Client: A tyrosine at the end of one target helix lies right against my minibinder. The target is a pyrin domain-containing protein from Theria.

Target sequence: MGITPRNILMNILEDLIEEELKKFKFQLEDPPLKDFGPLPRSQLHSAQPVDLAELLIRHYGVNYAVEVTKAVLEIINQRDLVEKLEQAIEKGKNRSN

Starting binder: MTPEEAFDEAARRMIAEPPPTEADGRGVLAALLIELKARGLTDEEARRNYERFKRRVEEARRQ

In silico complex, binder last:
């Protein structure tokens, strides 16, 4: 299993059920984000978790795609996934001191 | 930290360490906006702080 940010994001997003994934995508289109360089709507609407992870990285950069994902998960009350994401990122840094 | 302080710090960091790509710049701003929205930032506050942030960064780029 890869420990790249893309694979970490993909695995987190795959844990969302379809209704939660729709909420996640809605937040990416919602103000204020729609005014500040929004993701392409057609690509976002059709994205499966792997496509969405790649889109986030391409659009926001690898470092901040994680932060954006975490922030959106907080908004849609997916705290378990936020913690899972934080732990996966920490493991990808090769264990903390 | 207030929204204004958060945006001011983000501007200072972006000026001191310009993001390597425009995508990284969008990501910095997007992450901040989403986090502050979760804490109650209104659309009007977001627009005001974004415009101030953008102006600061653009002025720094001219120097």
């Amino acid at each position: 299993m890869g420990i790249t940010p893309r694979n970490i994001l993909m695995n987190i997003l795959e844990d969302l059920i379809e209704e939660e994934l729709k909420k996640f995508k809605f937040q990416l289109e919602d103000p204020p984000l729609k005014d500040f360089g929004p993701l392409p709507r057609s690509q976002l609407h059709s994205a499966q978790p792997v496509d969405l992870a790649e889109l986030l990285i391409r659009h926001y950069g690898v470092n901040y795609a994680v932060e954006v994902t975490k922030a959106v998960l907080e908004i849609i009350n997916q705290r378990d996934l936020v913690e899972k994401l934080e732990q996966a990122i920490e493991k990808g840094k090769n264990r903390s001191n | 930290m207030t929204p204004e302080e958060a945006f001011d710090e983000a501007a200072r960091r972006m000026i001191a360490e310009p993001p390597p790509t425009e995508a990284d710049g969008r990501g910095v701003l997007a992450a901040l906006l989403i986090e502050l929205k979760a804490r109650g930032l209104t659309d009007e506050e977001a627009r005001r702080n974004y415009e101030r942030f953008k102006r600061r960064v653009e002025e720094a780029r001219r120097q």

Consultant: That is target Y60, which faces the binder's second helix, as does target Y64. All structures and outcomes here are computed predictions rather than measurements. Replacements are always in the binder, and each candidate is compared with the parent sequence, the best so far.

Client: Binder R26 rests against target H59 and Y60 and hydrogen-bonds to the H59 backbone. What about R to N at position 26?

Consultant: The calculation disfavors it, and no reliable complex emerges. Asparagine is probably too short to make arginine's contacts.

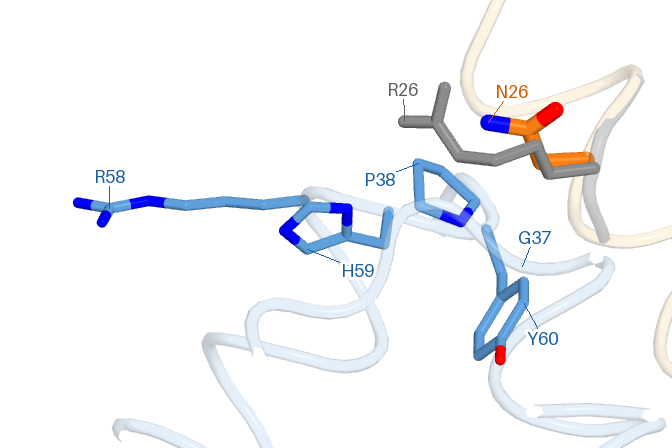
R to N at position 26 near target H59 and Y60, with the old side chain gray, the new one orange and target residues blue. In every panel, a dashed line is a polar contact in that particular model; a bond that most other predictions lack is treated as absent in the text.

Client: And R to Q at position 26, with K to I at position 37? That lysine forms a salt bridge with target D30 and a hydrogen bond to the target P31 backbone.

Consultant: This pair is disfavored, with no dependable placement. Isoleucine can form neither bond, though either replacement could be responsible.

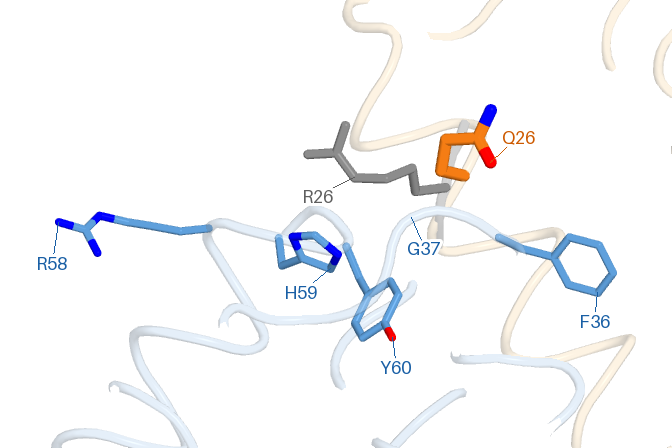
R to Q at position 26, overlaid on the parent's pose near target H59 and Y60.

Client: Take A to M at position 23, R to K at position 26 and A to K at position 46. The alanines touch target Y60 and P32, respectively.

Consultant: The calculation disfavors them and leaves the docking uncertain. Keeping a positive charge at 26 is not enough in this combination.

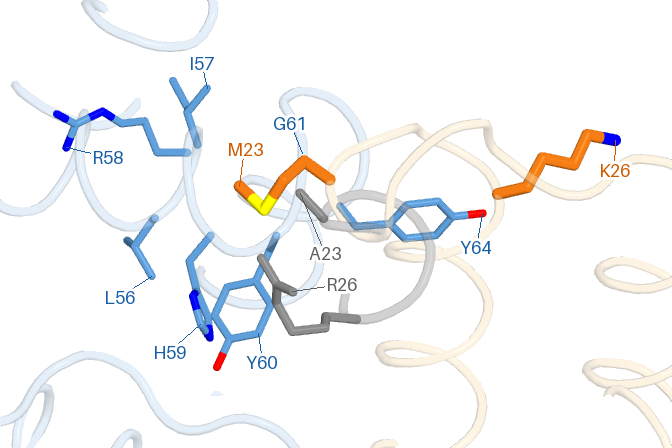
A to M at position 23 and R to K at position 26, overlaid on the parent's pose near target H59 and Y60.

Client: Binder G27 just brushes target Y60 and Y64. How does G to A at position 27 fare?

Consultant: It is disfavored, without a trustworthy pose. Even a methyl group may crowd the approach to those rings.

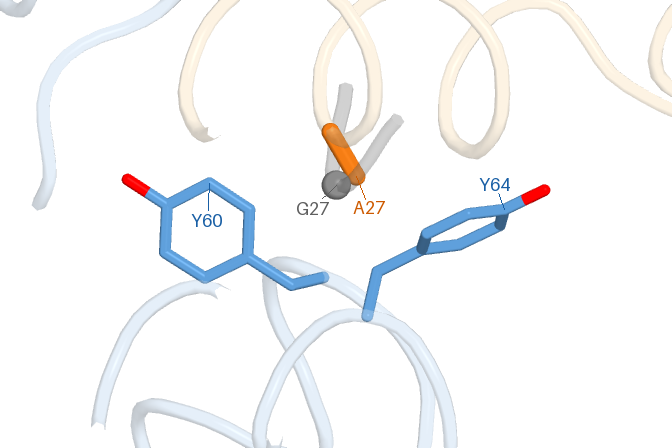
G to A at position 27 beside target Y60 and Y64.

Client: What of A to F at position 23, against target Y60, with D to Q at position 24, which grazes target Y60 through V62, and Y64?

Consultant: Disfavored by the calculation, and the binder's position is unresolved. Phenylalanine may be too bulky, but its effect isn't isolated.

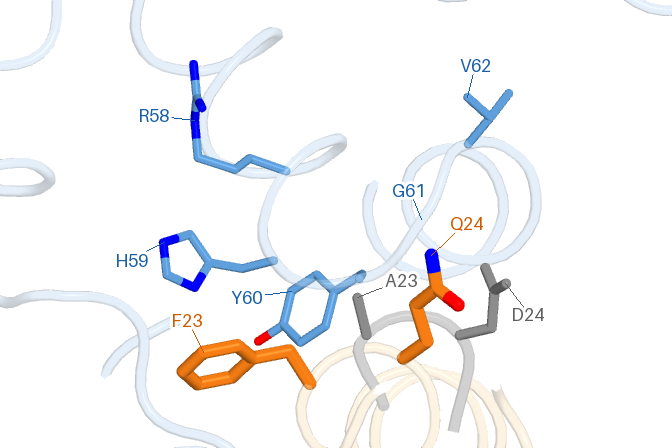
A to F at position 23 and D to Q at position 24 near target H59, Y60 and G61.

Client: Consider A to Q at position 23, L to N at position 29 and K to A at position 37. The old residues meet target Y60, F36 (lightly) and D30 with P31, respectively.

Consultant: The set is disfavored and yields no convincing complex. Losing the salt bridge is one plausible cause.

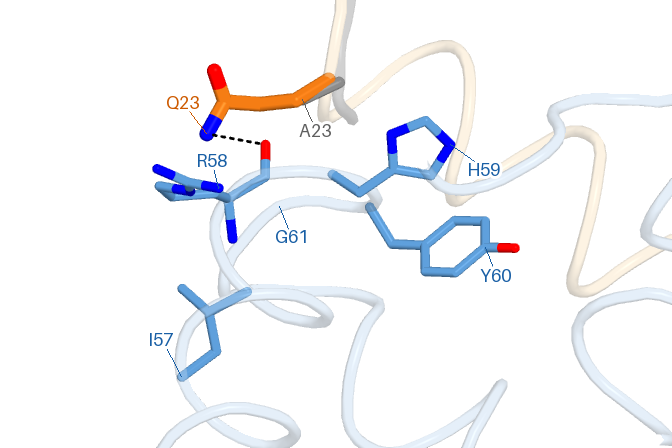
A to Q at position 23 near target H59, Y60 and G61.

Client: How about R to L at position 26, by target H59 and Y60?

Consultant: The calculation disfavors it, with no settled pose. Leucine's side chain cannot hydrogen-bond, so arginine probably contributes both reach and a donor group.

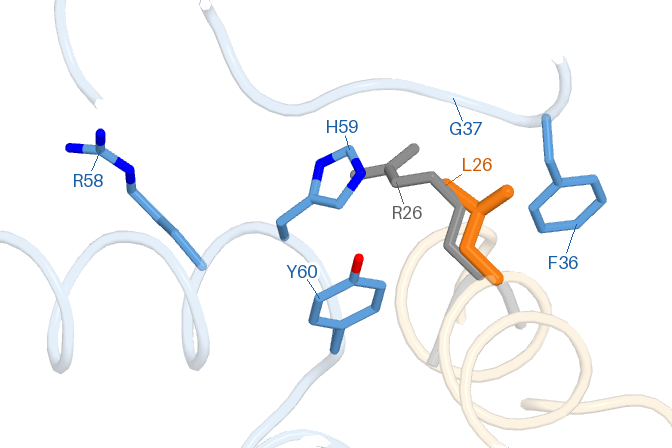
R to L at position 26 near target H59 and Y60.

Client: Binder A30 sits against target Y60. What does A to G at position 30 do?

Consultant: It is favored by the calculation and becomes the parent sequence. Glycine only skims target L33, Y60 and V68, but binder K37 gains a hydrogen bond to target Q27, and binder A38 meets target I75. The helix may settle differently, although binder E35 now approaches the like-charged target E67.

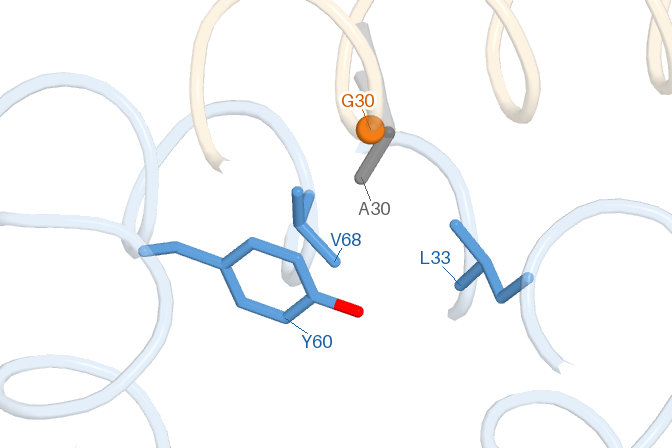
A to G at position 30 among target L33, Y60 and V68.

Client: Binder A23 now grazes target R58 through G61, and binder L33 lies on target P32 and F36. What about A to R at position 23 with L to A at position 33?

Consultant: The calculation strongly disfavors this, finding no reliable arrangement. Alanine likely leaves a hydrophobic gap, and arginine may repel target R58.

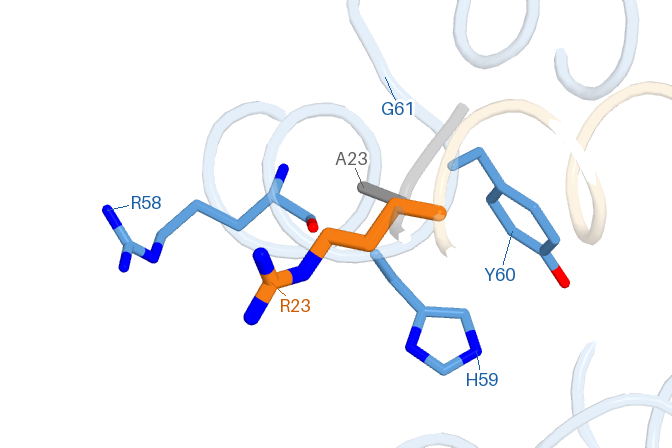
A to R at position 23 near target R58, H59, Y60 and G61.

Client: Try A to W at position 23, I to N at position 34 and E to P at position 35. Binder I34 nestles among target L33, A71, V72 and I75, and binder E35 is near target E67.

Consultant: These are heavily disfavored, with the pose in doubt. Added bulk, a polar group in a hydrophobic patch and a helix-disrupting proline could each contribute.

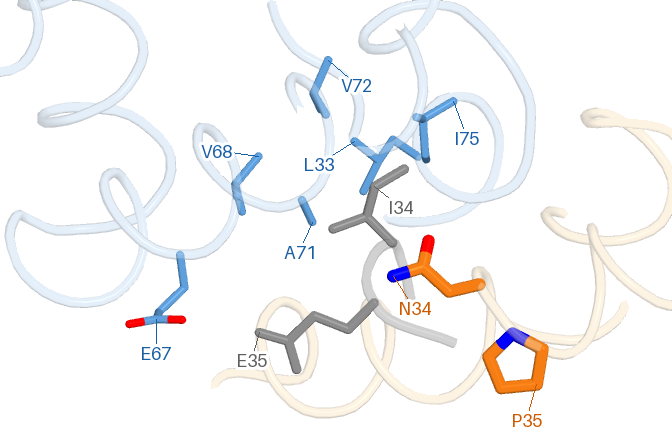
I to N at position 34 and E to P at position 35, overlaid on the parent's pose near target L33, E67, A71, V72 and I75.

Client: And A to T at position 23, near target Y60, with L to V at position 33, on target P32 and F36?

Consultant: Strongly disfavored, with no credible docking. Both newcomers are beta-branched, which suits helices poorly, and valine may lack leucine's reach.

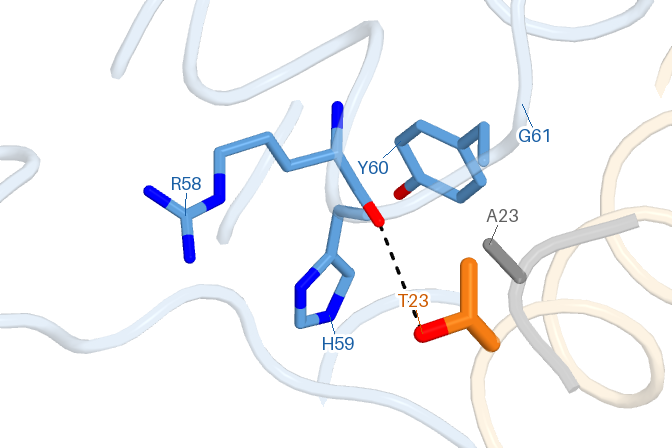
A to T at position 23 near target R58, H59, Y60 and G61.

Client: What about D to V at position 24 and V to L at position 28? The aspartate brushes target Y64 and its neighbors, and the valine rests on that ring.

Consultant: The calculation favors the pair, which joins the parent sequence. Both new side chains press on target Y64, suggesting that it suits hydrophobic cover, though I can't divide the credit.

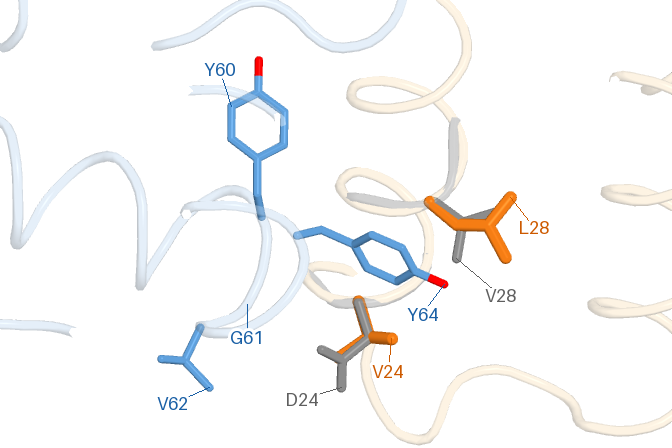
D to V at position 24 and V to L at position 28 near target Y60 and Y64.

Client: Suppose we make G to A at position 30, where glycine skims target L33, Y60 and V68, and E to D at position 51, which has no lasting target contact.

Consultant: That candidate is disfavored. Alanine regains target Y60, the aspartate makes no steady contact, and binder E35 moves away from target E67. Those contacts don't explain the decline.

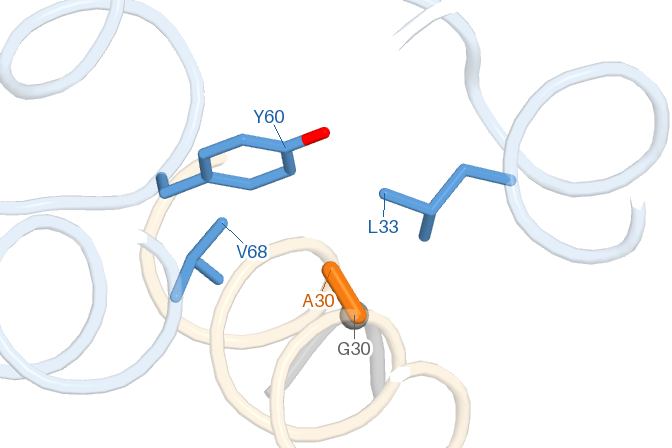
G to A at position 30 among target L33, Y60 and V68.

Client: What if G to A at position 30 comes with E to R at position 35, near target E67, and K to R at position 54, which has no steady contact?

Consultant: Favored by the calculation, so all three carry forward. Binder A30 meets target Y60, binder R35 lightly touches target E67 and A71, and binder R54 stays clear. Binder L29 and A46 also pick up target F36. Removing charge repulsion may help, but no replacement is isolated.

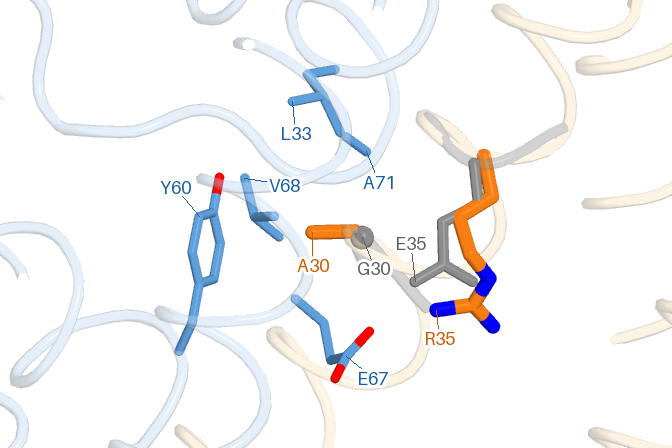
G to A at position 30 and E to R at position 35 near target Y60, E67 and A71.

Client: In the third helix, consider D to P at position 43, Y to V at position 50 and E to D at position 51. The aspartate touches target P31, the tyrosine target F36, and the glutamate nothing consistently.

Consultant: The calculation favors this set, making it the parent sequence. Valine keeps target F36, while binder P43 and D51 lack steady contacts, and binder L29 and A46 lose their packing on that ring. Proline may stabilize the helix's start; the contacts alone don't explain the gain.

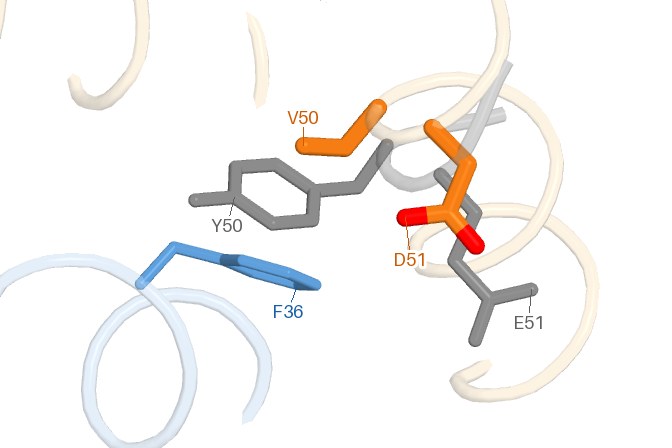
Y to V at position 50 and E to D at position 51, with target F36.

Client: With binder V50 against target F36, how is V to W at position 50?

Consultant: It is disfavored. Tryptophan still meets target F36, so the extra bulk apparently brings no advantage.

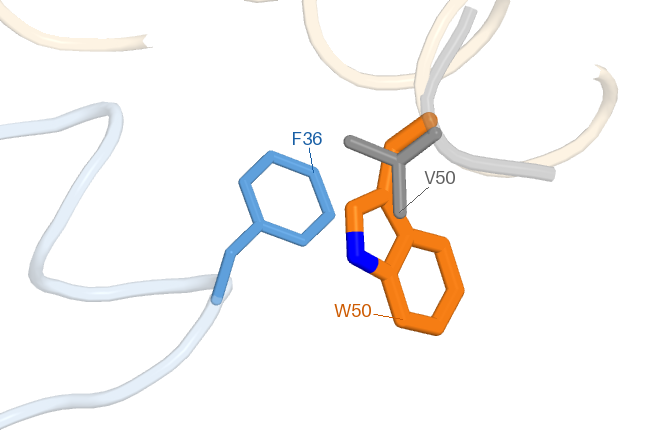
V to W at position 50 beside target F36.

Client: And V to A at position 24, L to N at position 33 and A to G at position 46? The valine covers target Y64, the leucine lies on target P32 and F36, and the alanine grazes those two.

Consultant: The calculation disfavors them by a wide margin. Alanine hardly reaches target Y60 and Y64, glycine loses contact, and asparagine puts a polar group against target P32 and F36. Poorer hydrophobic packing is the likely cost, even though binder I34 gains target P32.

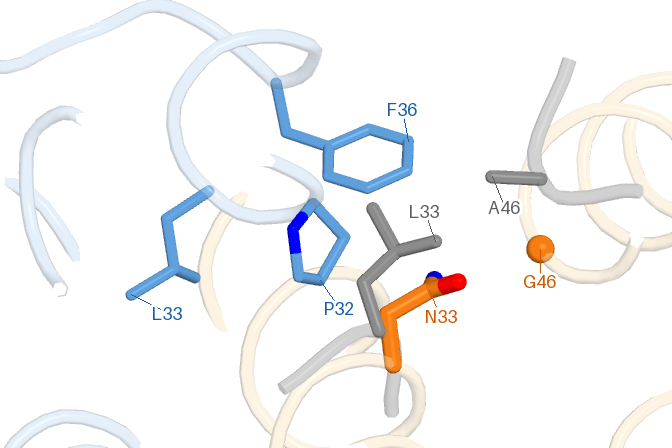
L to N at position 33 and A to G at position 46 near target P32, L33 and F36.

Client: Which design comes out best?

Consultant: The candidate that introduces P43, V50 and D51 into the binder. It is strongly favored over the start, with a confidently predicted interface.

Its sequence: MTPEEAFDEAARRMIAEPPPTEAVGRGLLAALLIRLKARGLTPEEARRNVDRFRRRVEEARRQ

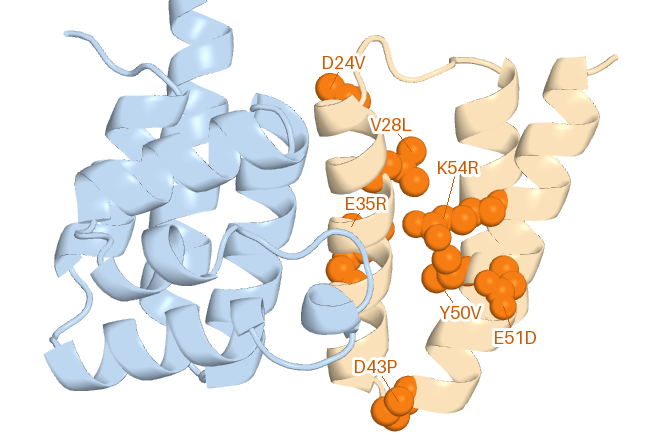
The final complex, with the target pale blue, the binder pale orange and side chains that differ from the start as orange spheres.

Client: So what does this target want?

Consultant: The predictions favor a largely hydrophobic second helix with long, basic anchors. Binder V24 and L28 cover target Y64, binder L33 lies on target P32 and F36, and binder I34 fills the patch of target L33, V68, A71, V72 and I75. Binder R26 bonds to the target H59 backbone, and binder K37 to target Q27, D30 and P31. From the third helix, binder R47 and V50 flank target F36.

Near target Y60, the predictions favor small side chains: glycine at binder position 27, alanine at 23, and alanine or glycine at 30, depending on context. They argue against replacing binder R26 or putting tryptophan at 50. With less certainty, since these replacements come in groups, they also discourage losing binder K37, shorter or polar residues at 33 and 34, and an acidic residue facing target E67.